Mutations in a minibinder against a Pandoraea thioredoxin

The starting design is a helical minibinder of 64 residues, modelled against several loops and an adjoining helix of a thioredoxin from Pandoraea.

Target sequence: MNNVTAIQNHKHFEACLSEFSTLQVAYFYTPWSKSCQLFAQEFVNVTNKFADSVQFLKIDIERCEDTARAHRICCTPTFVFYVQNQKVAEFSEPNGEALTELIELHKSG

Starting binder sequence: VKSAALEKVEREWWALSRRIRYLLYRTNDLDYLAEFLKANGISEAEREEAVRIKREYFEERRKQ

The predicted pose of the binder on its target:
């Protein structure tokens, strides 16, 4: 996932959101989640499709508990969409087609 | 805007112990969850509460 920024801590997350006005998709995950494990290849495919137009962030909720708490993350995978540092959507299904459709929707908006 | 019911269950979720929360993140299969928690040494009372909270979270989220 060369086009996905691995978030190190909550300050890093906030800095990433404030630097760009394009669509950003924050992927909250844990490596131990069965849904995340099964979804991993689909996520790579989605990030590759939008590498030039969407900034992807990945947040390991066990390493970045403060970020997960701030978003009240209660399941994984969870995707939070930001435009201009404002949350515009949240999506919690391990479904690459549905994720792609939401990305297309929010890219044009 | 989240409903008050969803906000309440999210608060209950974050009041669970860190150990229980991280076990809950490992599967979204509600039918398997109680057995998974038992296999990981979670007491019956804690399992019943954790399963209720996760079930209610999905129910309330669907209403949004």

Binder Glu10, Trp13, Tyr25, Tyr57 and Phe58 gather around the target loop running from Arg72 to Thr76. Binder Trp14 lies against the target helix carrying Glu65, which forms salt bridges with binder Arg18 and Arg21, while binder Arg26 reaches target Trp32 and Lys34. All structures and outcomes here are computed, and none is measured.

Design 1. Following R26K, the target is predicted to be bound less well than by the starting design. In binder helix 2, Arg26 rests against target Trp32 and shares a backbone hydrogen bond with target Lys34. Lysine keeps the charge but only grazes these residues, and the bond from the binder Tyr25 backbone to target Thr76 disappears. Arginine's flat guanidinium group probably suits the tryptophan ring better.

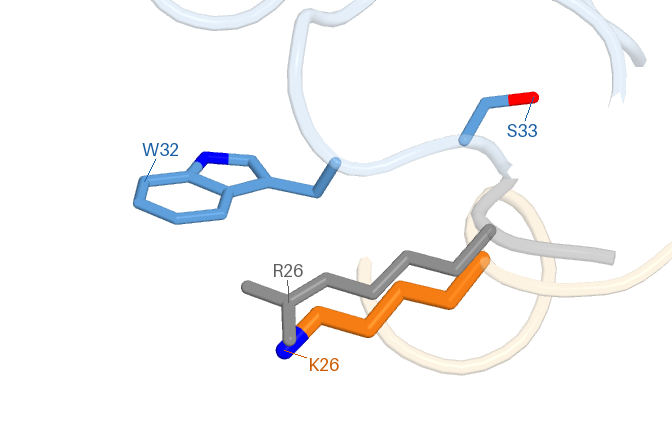
R26K beside target Trp32 and Ser33, with the old side chain gray, the new one orange and target residues blue. Dashes in these pictures mark polar contacts in a single prediction; the discussion ignores those that don't recur across predictions.

Design 2. Should K2E be made, recognition of the target is expected to deteriorate. Lys2, in the binder's N-terminal loop, only brushes target Arg72, and glutamate finds no lasting partner. Binder Trp14 loses contact with target Arg72, while binder Arg26 gains a salt bridge to target Glu62. These mixed changes do not clearly explain the decline.

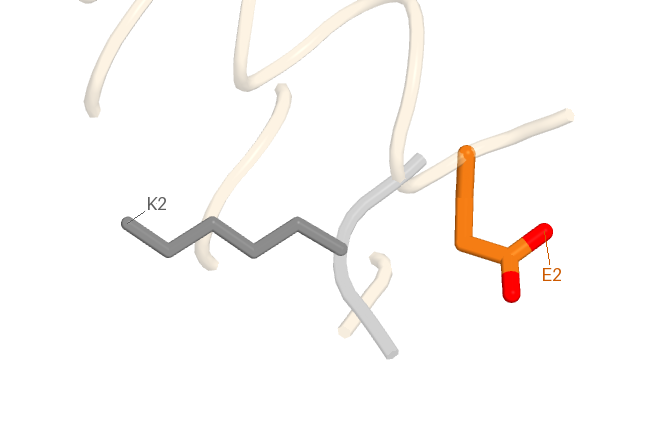
K2E, with the old binder laid onto the new pose and no target residue near enough to draw.

Design 3. As long as R21Y is included, the binder is predicted to fall far short of the starting design. Arg21 in binder helix 2 pairs with target Glu65, despite the nearby positive charge of target Arg69. With tyrosine, the binder cannot be placed reliably. Losing the salt bridge plausibly costs more than relieving the repulsion gains.

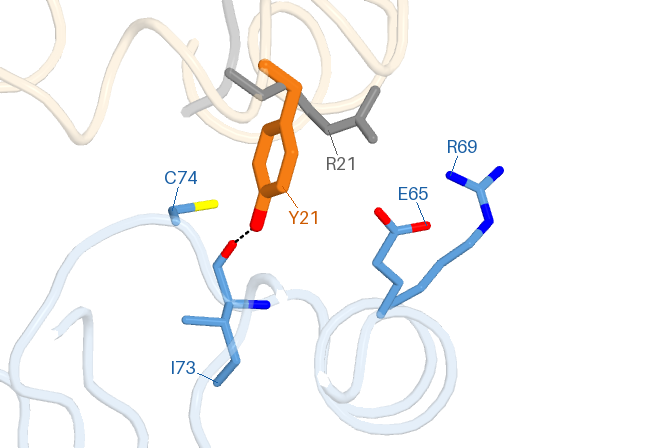
R21Y with target Glu65, Arg69, Ile73 and Cys74.

Design 4. There is reason to expect that Y22R makes binding to the target stronger. Tyr22 in binder helix 2 simply leans on target Glu62. Arginine keeps that contact, hydrogen bonds to the same residue's backbone and forms a salt bridge with target Glu65; binder Arg26 also pairs with target Glu62. A positive side chain appears to suit this acidic patch, and Y22R is carried forward.

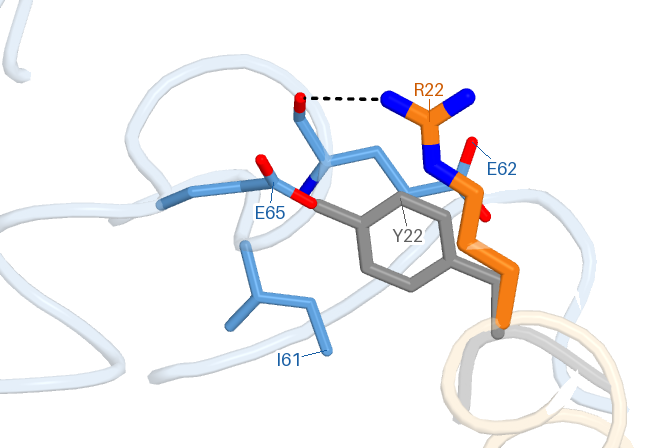
Y22R with target Ile61, Glu62 and Glu65.

Design 5. When R11A is introduced into the best design so far, predicted binding is left essentially unchanged. Arg11 in binder helix 1 sits near the like charge of target Arg72, whereas alanine makes no persistent contact. Any repulsion removed seems minor, and the mutation is not kept.

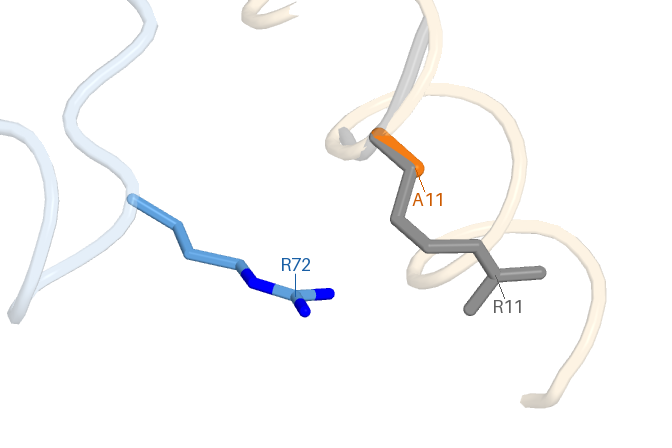
R11A with target Arg72.

Design 6. In terms of predicted binding, the Y57F variant is severely impaired. Tyr57 in binder helix 4 covers target Cys74 and Cys75; phenylalanine, lacking the hydroxyl, meets target Arg72 and Cys74 instead. Binder Lys54 and Arg61 gain hydrogen bonds to the target backbone, but binder Glu10 and Trp14 lose contact with target Cys74 and Ala68, respectively. The hydroxyl may help set how the binder sits, although it shows no hydrogen bond to the target.

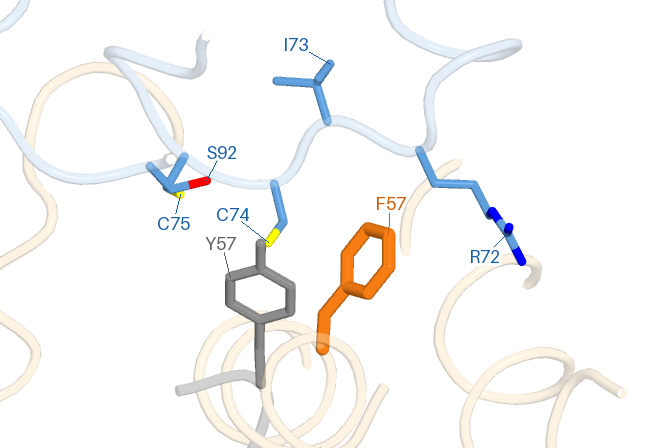
Y57F with target Arg72, Ile73, Cys74, Cys75 and Ser92.

Design 7. Following Y25L, the target is expected to be bound less well than by the best design so far. Tyr25 in binder helix 2 nestles against target Ile61 and the stretch from Ile73 to Thr76, hydrogen bonding to the Ile73 backbone. Leucine touches only target Trp32 and Cys75, and binder Arg22 loses its salt bridge to target Glu65. A shorter, purely hydrophobic side chain apparently cannot replace the ring and hydroxyl.

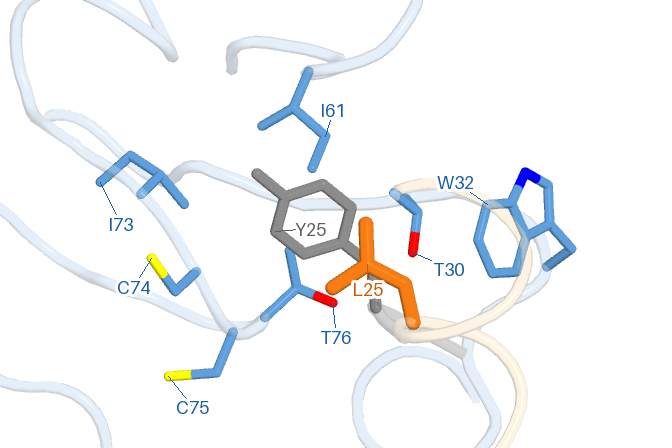
Y25L with target Thr30, Trp32, Ile61 and Ile73 through Thr76.

Design 8. Should Y25K be made, recognition of the target is predicted to deteriorate sharply. The same binder tyrosine gives way to a flexible, charged side chain, and no dependable bound arrangement emerges. Together with the leucine result, this suggests that the site favors aromatic packing combined with a hydrogen bond to the target backbone.

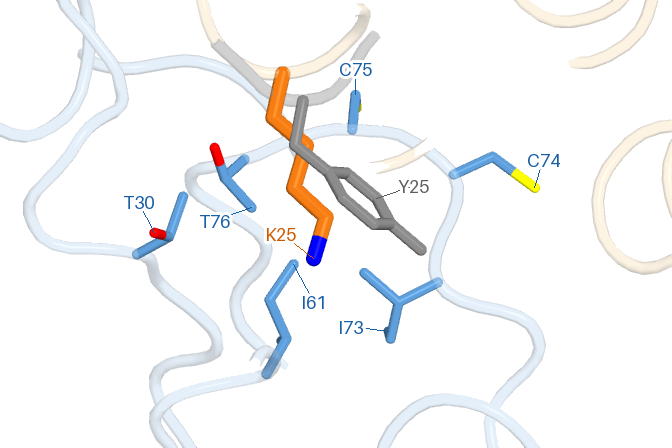
Y25K laid onto the earlier design's pose, with target Thr30, Ile61 and Ile73 through Thr76.

Design 9. As long as L30P is included, the binder is expected to bind far more weakly than the best design so far. Leu30 in binder helix 3 has no sustained contact with the target, yet with proline the binder's placement becomes uncertain. Proline restricts the backbone and lacks an amide hydrogen, so it may disturb the binder's own fold.

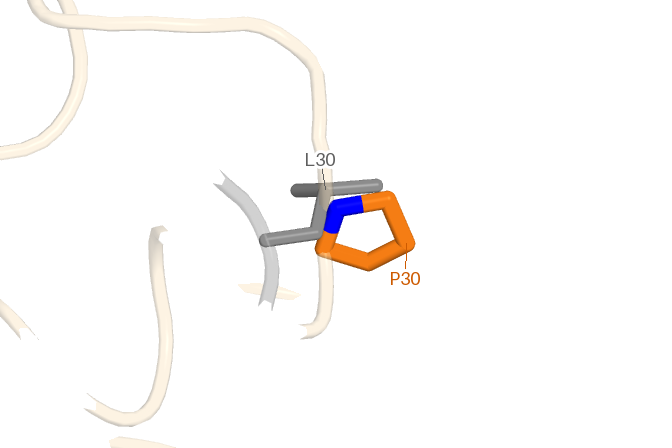
L30P, with no target residue close enough to draw.

Design 10. There is reason to expect that R61Y makes binding much weaker. Arg61 in binder helix 4 hydrogen bonds to target Ser92, and the tyrosine variant yields no trustworthy model of the complex. A rigid ring may be unable to reproduce arginine's long polar reach, though that bond alone hardly explains so large a loss.

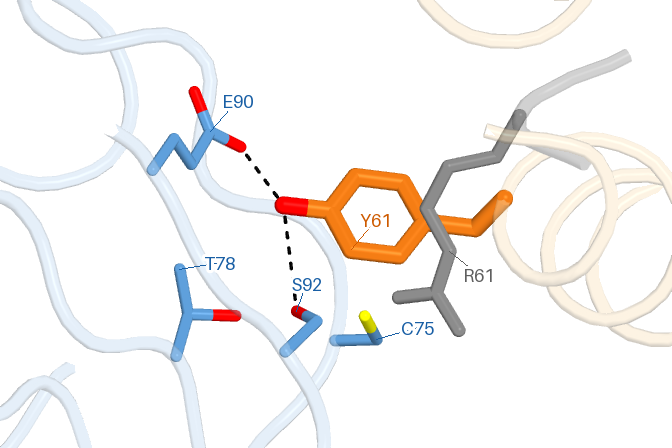
R61Y with target Cys75, Thr78, Glu90 and Ser92.

Design 11. When Y32E is introduced into the best design so far, predicted binding is improved. Tyr32 in binder helix 3 has no regular partner on the target, whereas glutamate forms a salt bridge with target Lys34. Binder Arg22 and Arg26 gain hydrogen bonds with target Trp32, although Arg22 gives up its bridge to target Glu65. The new charge pair probably helps secure this target loop. Y32E is carried forward alongside Y22R.

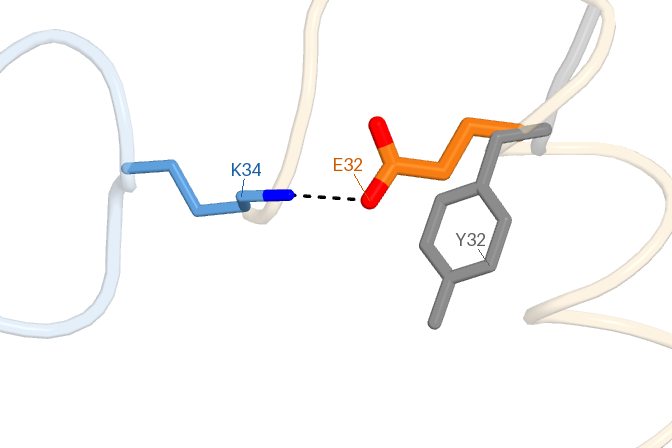
Y32E with target Lys34.

Design 12. In modelled binding, the R22N variant is impaired. Binder Arg22 now lies against both target Trp32 and Glu62, forming a salt bridge with the latter. Asparagine retains only the packing with target Glu62, and binder Phe36 also loses touch with target Trp32. Since tyrosine likewise fares worse than arginine here, reach combined with positive charge seems to matter.

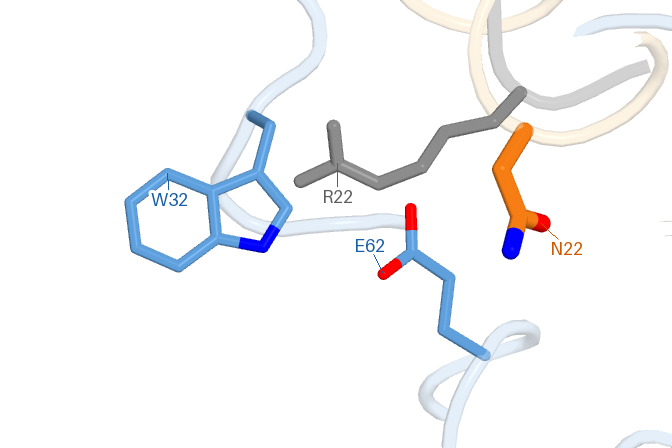
R22N with target Trp32 and Glu62.

Design 13. Following W13F, the target is predicted to be bound better than by the best design so far. Both rings, projecting from binder helix 1, sit against target Cys74. Elsewhere, binder Asn28 regains the hydrogen bond to the target Thr76 backbone seen in the starting design. The smaller ring may let the binder settle more comfortably, though its own contacts show no difference. W13F joins Y22R and Y32E.

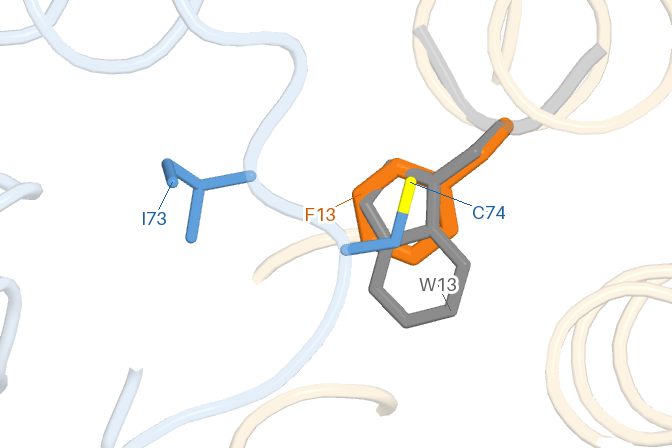
W13F with target Ile73 and Cys74.

Design 14. Should E7G be made, recognition of the target is expected to continue essentially unaltered. Glu7 in binder helix 1 only skims target Arg72, as does glycine, and binder Lys2 no longer lies near the like charge of target Lys87. This glutamate appears to contribute little, and the mutation is not adopted.

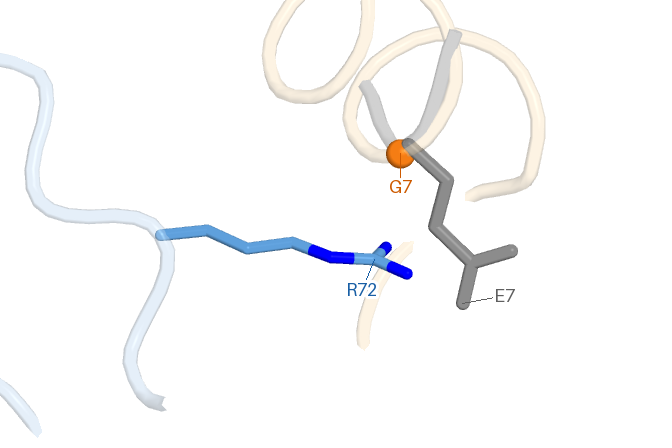
E7G with target Arg72.

Design 15. As long as N28W is included, the binder is predicted to trail the best design so far by a wide margin. Asn28, in the loop after binder helix 2, hydrogen bonds to the backbone of target Thr76. Tryptophan holds no stable target contact, and binder Arg22 and Arg26 lose their hydrogen bonds with target Trp32. The bulky ring seems both to remove an anchor and to unsettle its neighbors.

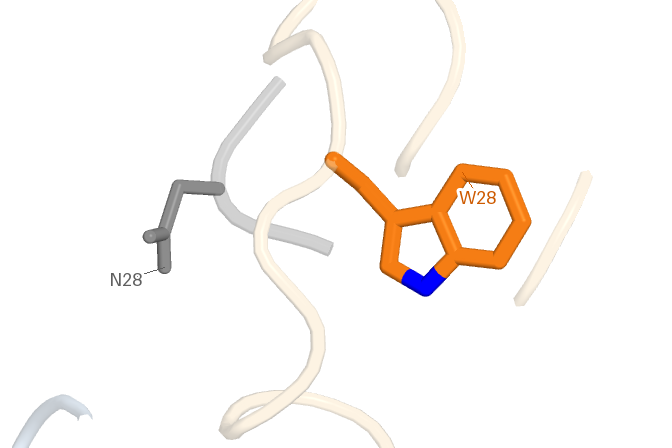
N28W, with the old binder laid onto the new pose and no target residue near enough to draw.

Design 16. There is reason to expect that F13D makes binding far weaker. Binder Phe13 rests on target Cys74, and with aspartate the binder has no convincing position on the target. A short, charged side chain presumably forfeits the nonpolar contact and is costly to remove from water.

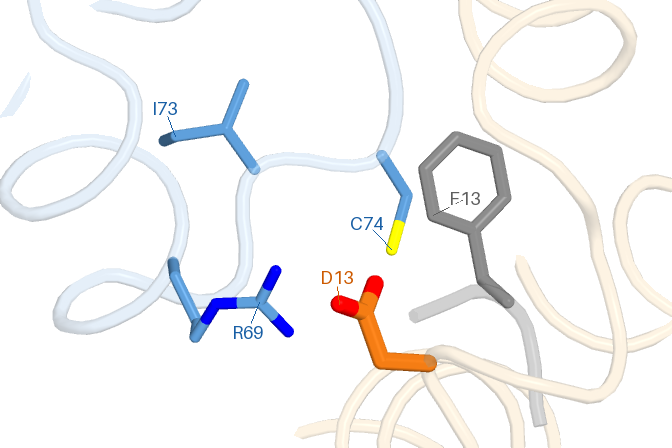
F13D laid onto the earlier design's pose, with target Arg69, Ile73 and Cys74.

Design 17. When F13R is introduced into the best design so far, predicted binding is greatly weakened. Arginine keeps phenylalanine's contact with target Cys74 and even adds a hydrogen bond to its backbone, so the contacts do not explain the loss. With both charges faring badly, binder position 13 seems to prefer an uncharged ring.

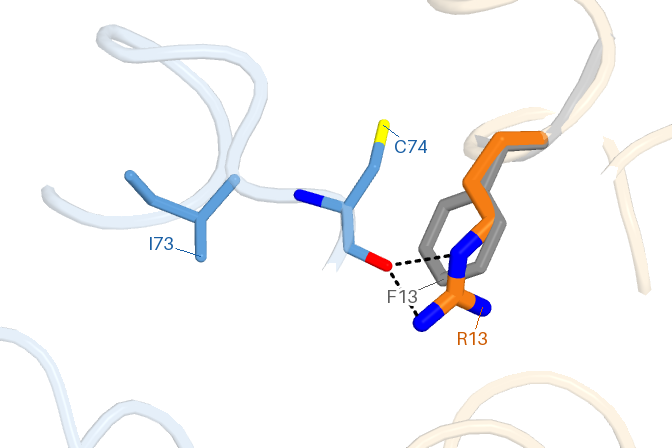
F13R with target Ile73 and Cys74.

Design 18. As for predicted binding, the F58L variant is about unchanged. Phe58 in binder helix 4 touches target Cys75; leucine does not maintain that contact, while binder Tyr25 picks up one with target Ile73. The ring at position 58 appears dispensable, but the mutation brings no clear gain and is not retained.

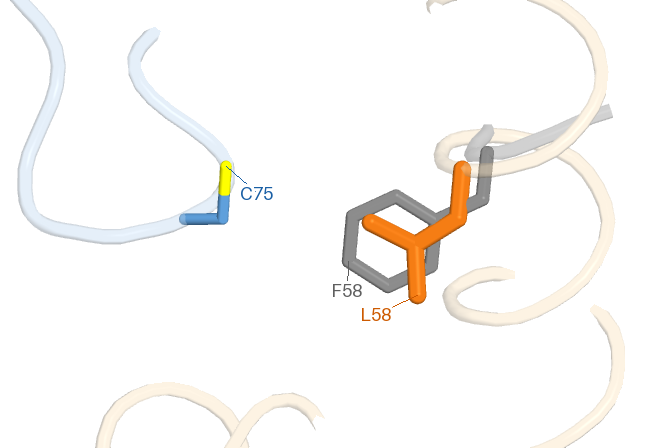
F58L with target Cys75.

The best design overall carries W13F, Y22R and Y32E. It is predicted to bind far better than the starting design, and its interface is modelled with confidence.

Final binder sequence: VKSAALEKVEREFWALSRRIRRLLYRTNDLDELAEFLKANGISEAEREEAVRIKREYFEERRKQ

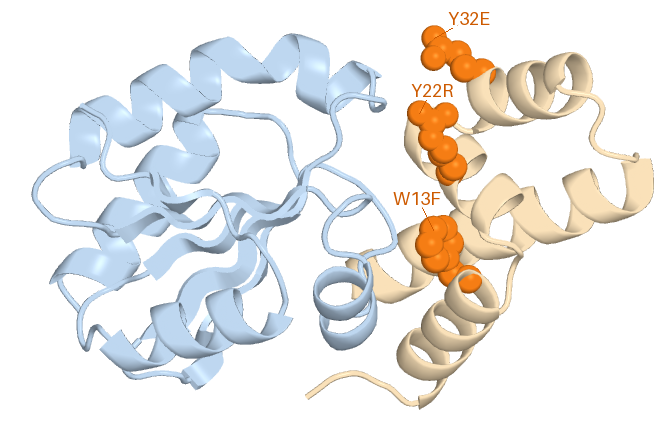
The whole final complex, with the target pale blue, the binder pale orange and the side chains changed by W13F, Y22R and Y32E as orange spheres.

The predictions favor a binder that surrounds target Cys74 and Cys75 with aromatic rings: phenylalanine at binder position 13 and tyrosines at 25 and 57. Polar anchors accompany this packing, with binder Tyr25 and Asn28 bonding to the target backbone at Ile73 and Thr76, and binder Arg61 reaching target Ser92. Around this center they favor complementary side chains: arginines at binder positions 21 and 22 for target Glu65 and Glu62, arginine at 26 against target Trp32, and glutamate at 32 for target Lys34. Binder Glu10, Trp14, Arg18 and Phe36 also contact the target, but their preferences are untested.

The predictions disfavor a charge at binder position 13, leucine or lysine at 25, removal of the hydroxyl at 57, tyrosine at 21 or 61, tryptophan at 28 and proline at 30. Asparagine at 22, lysine at 26 and glutamate at 2 also lower predicted binding. Binder positions 7, 11 and 58 accept the smaller residues tried, with no predicted benefit.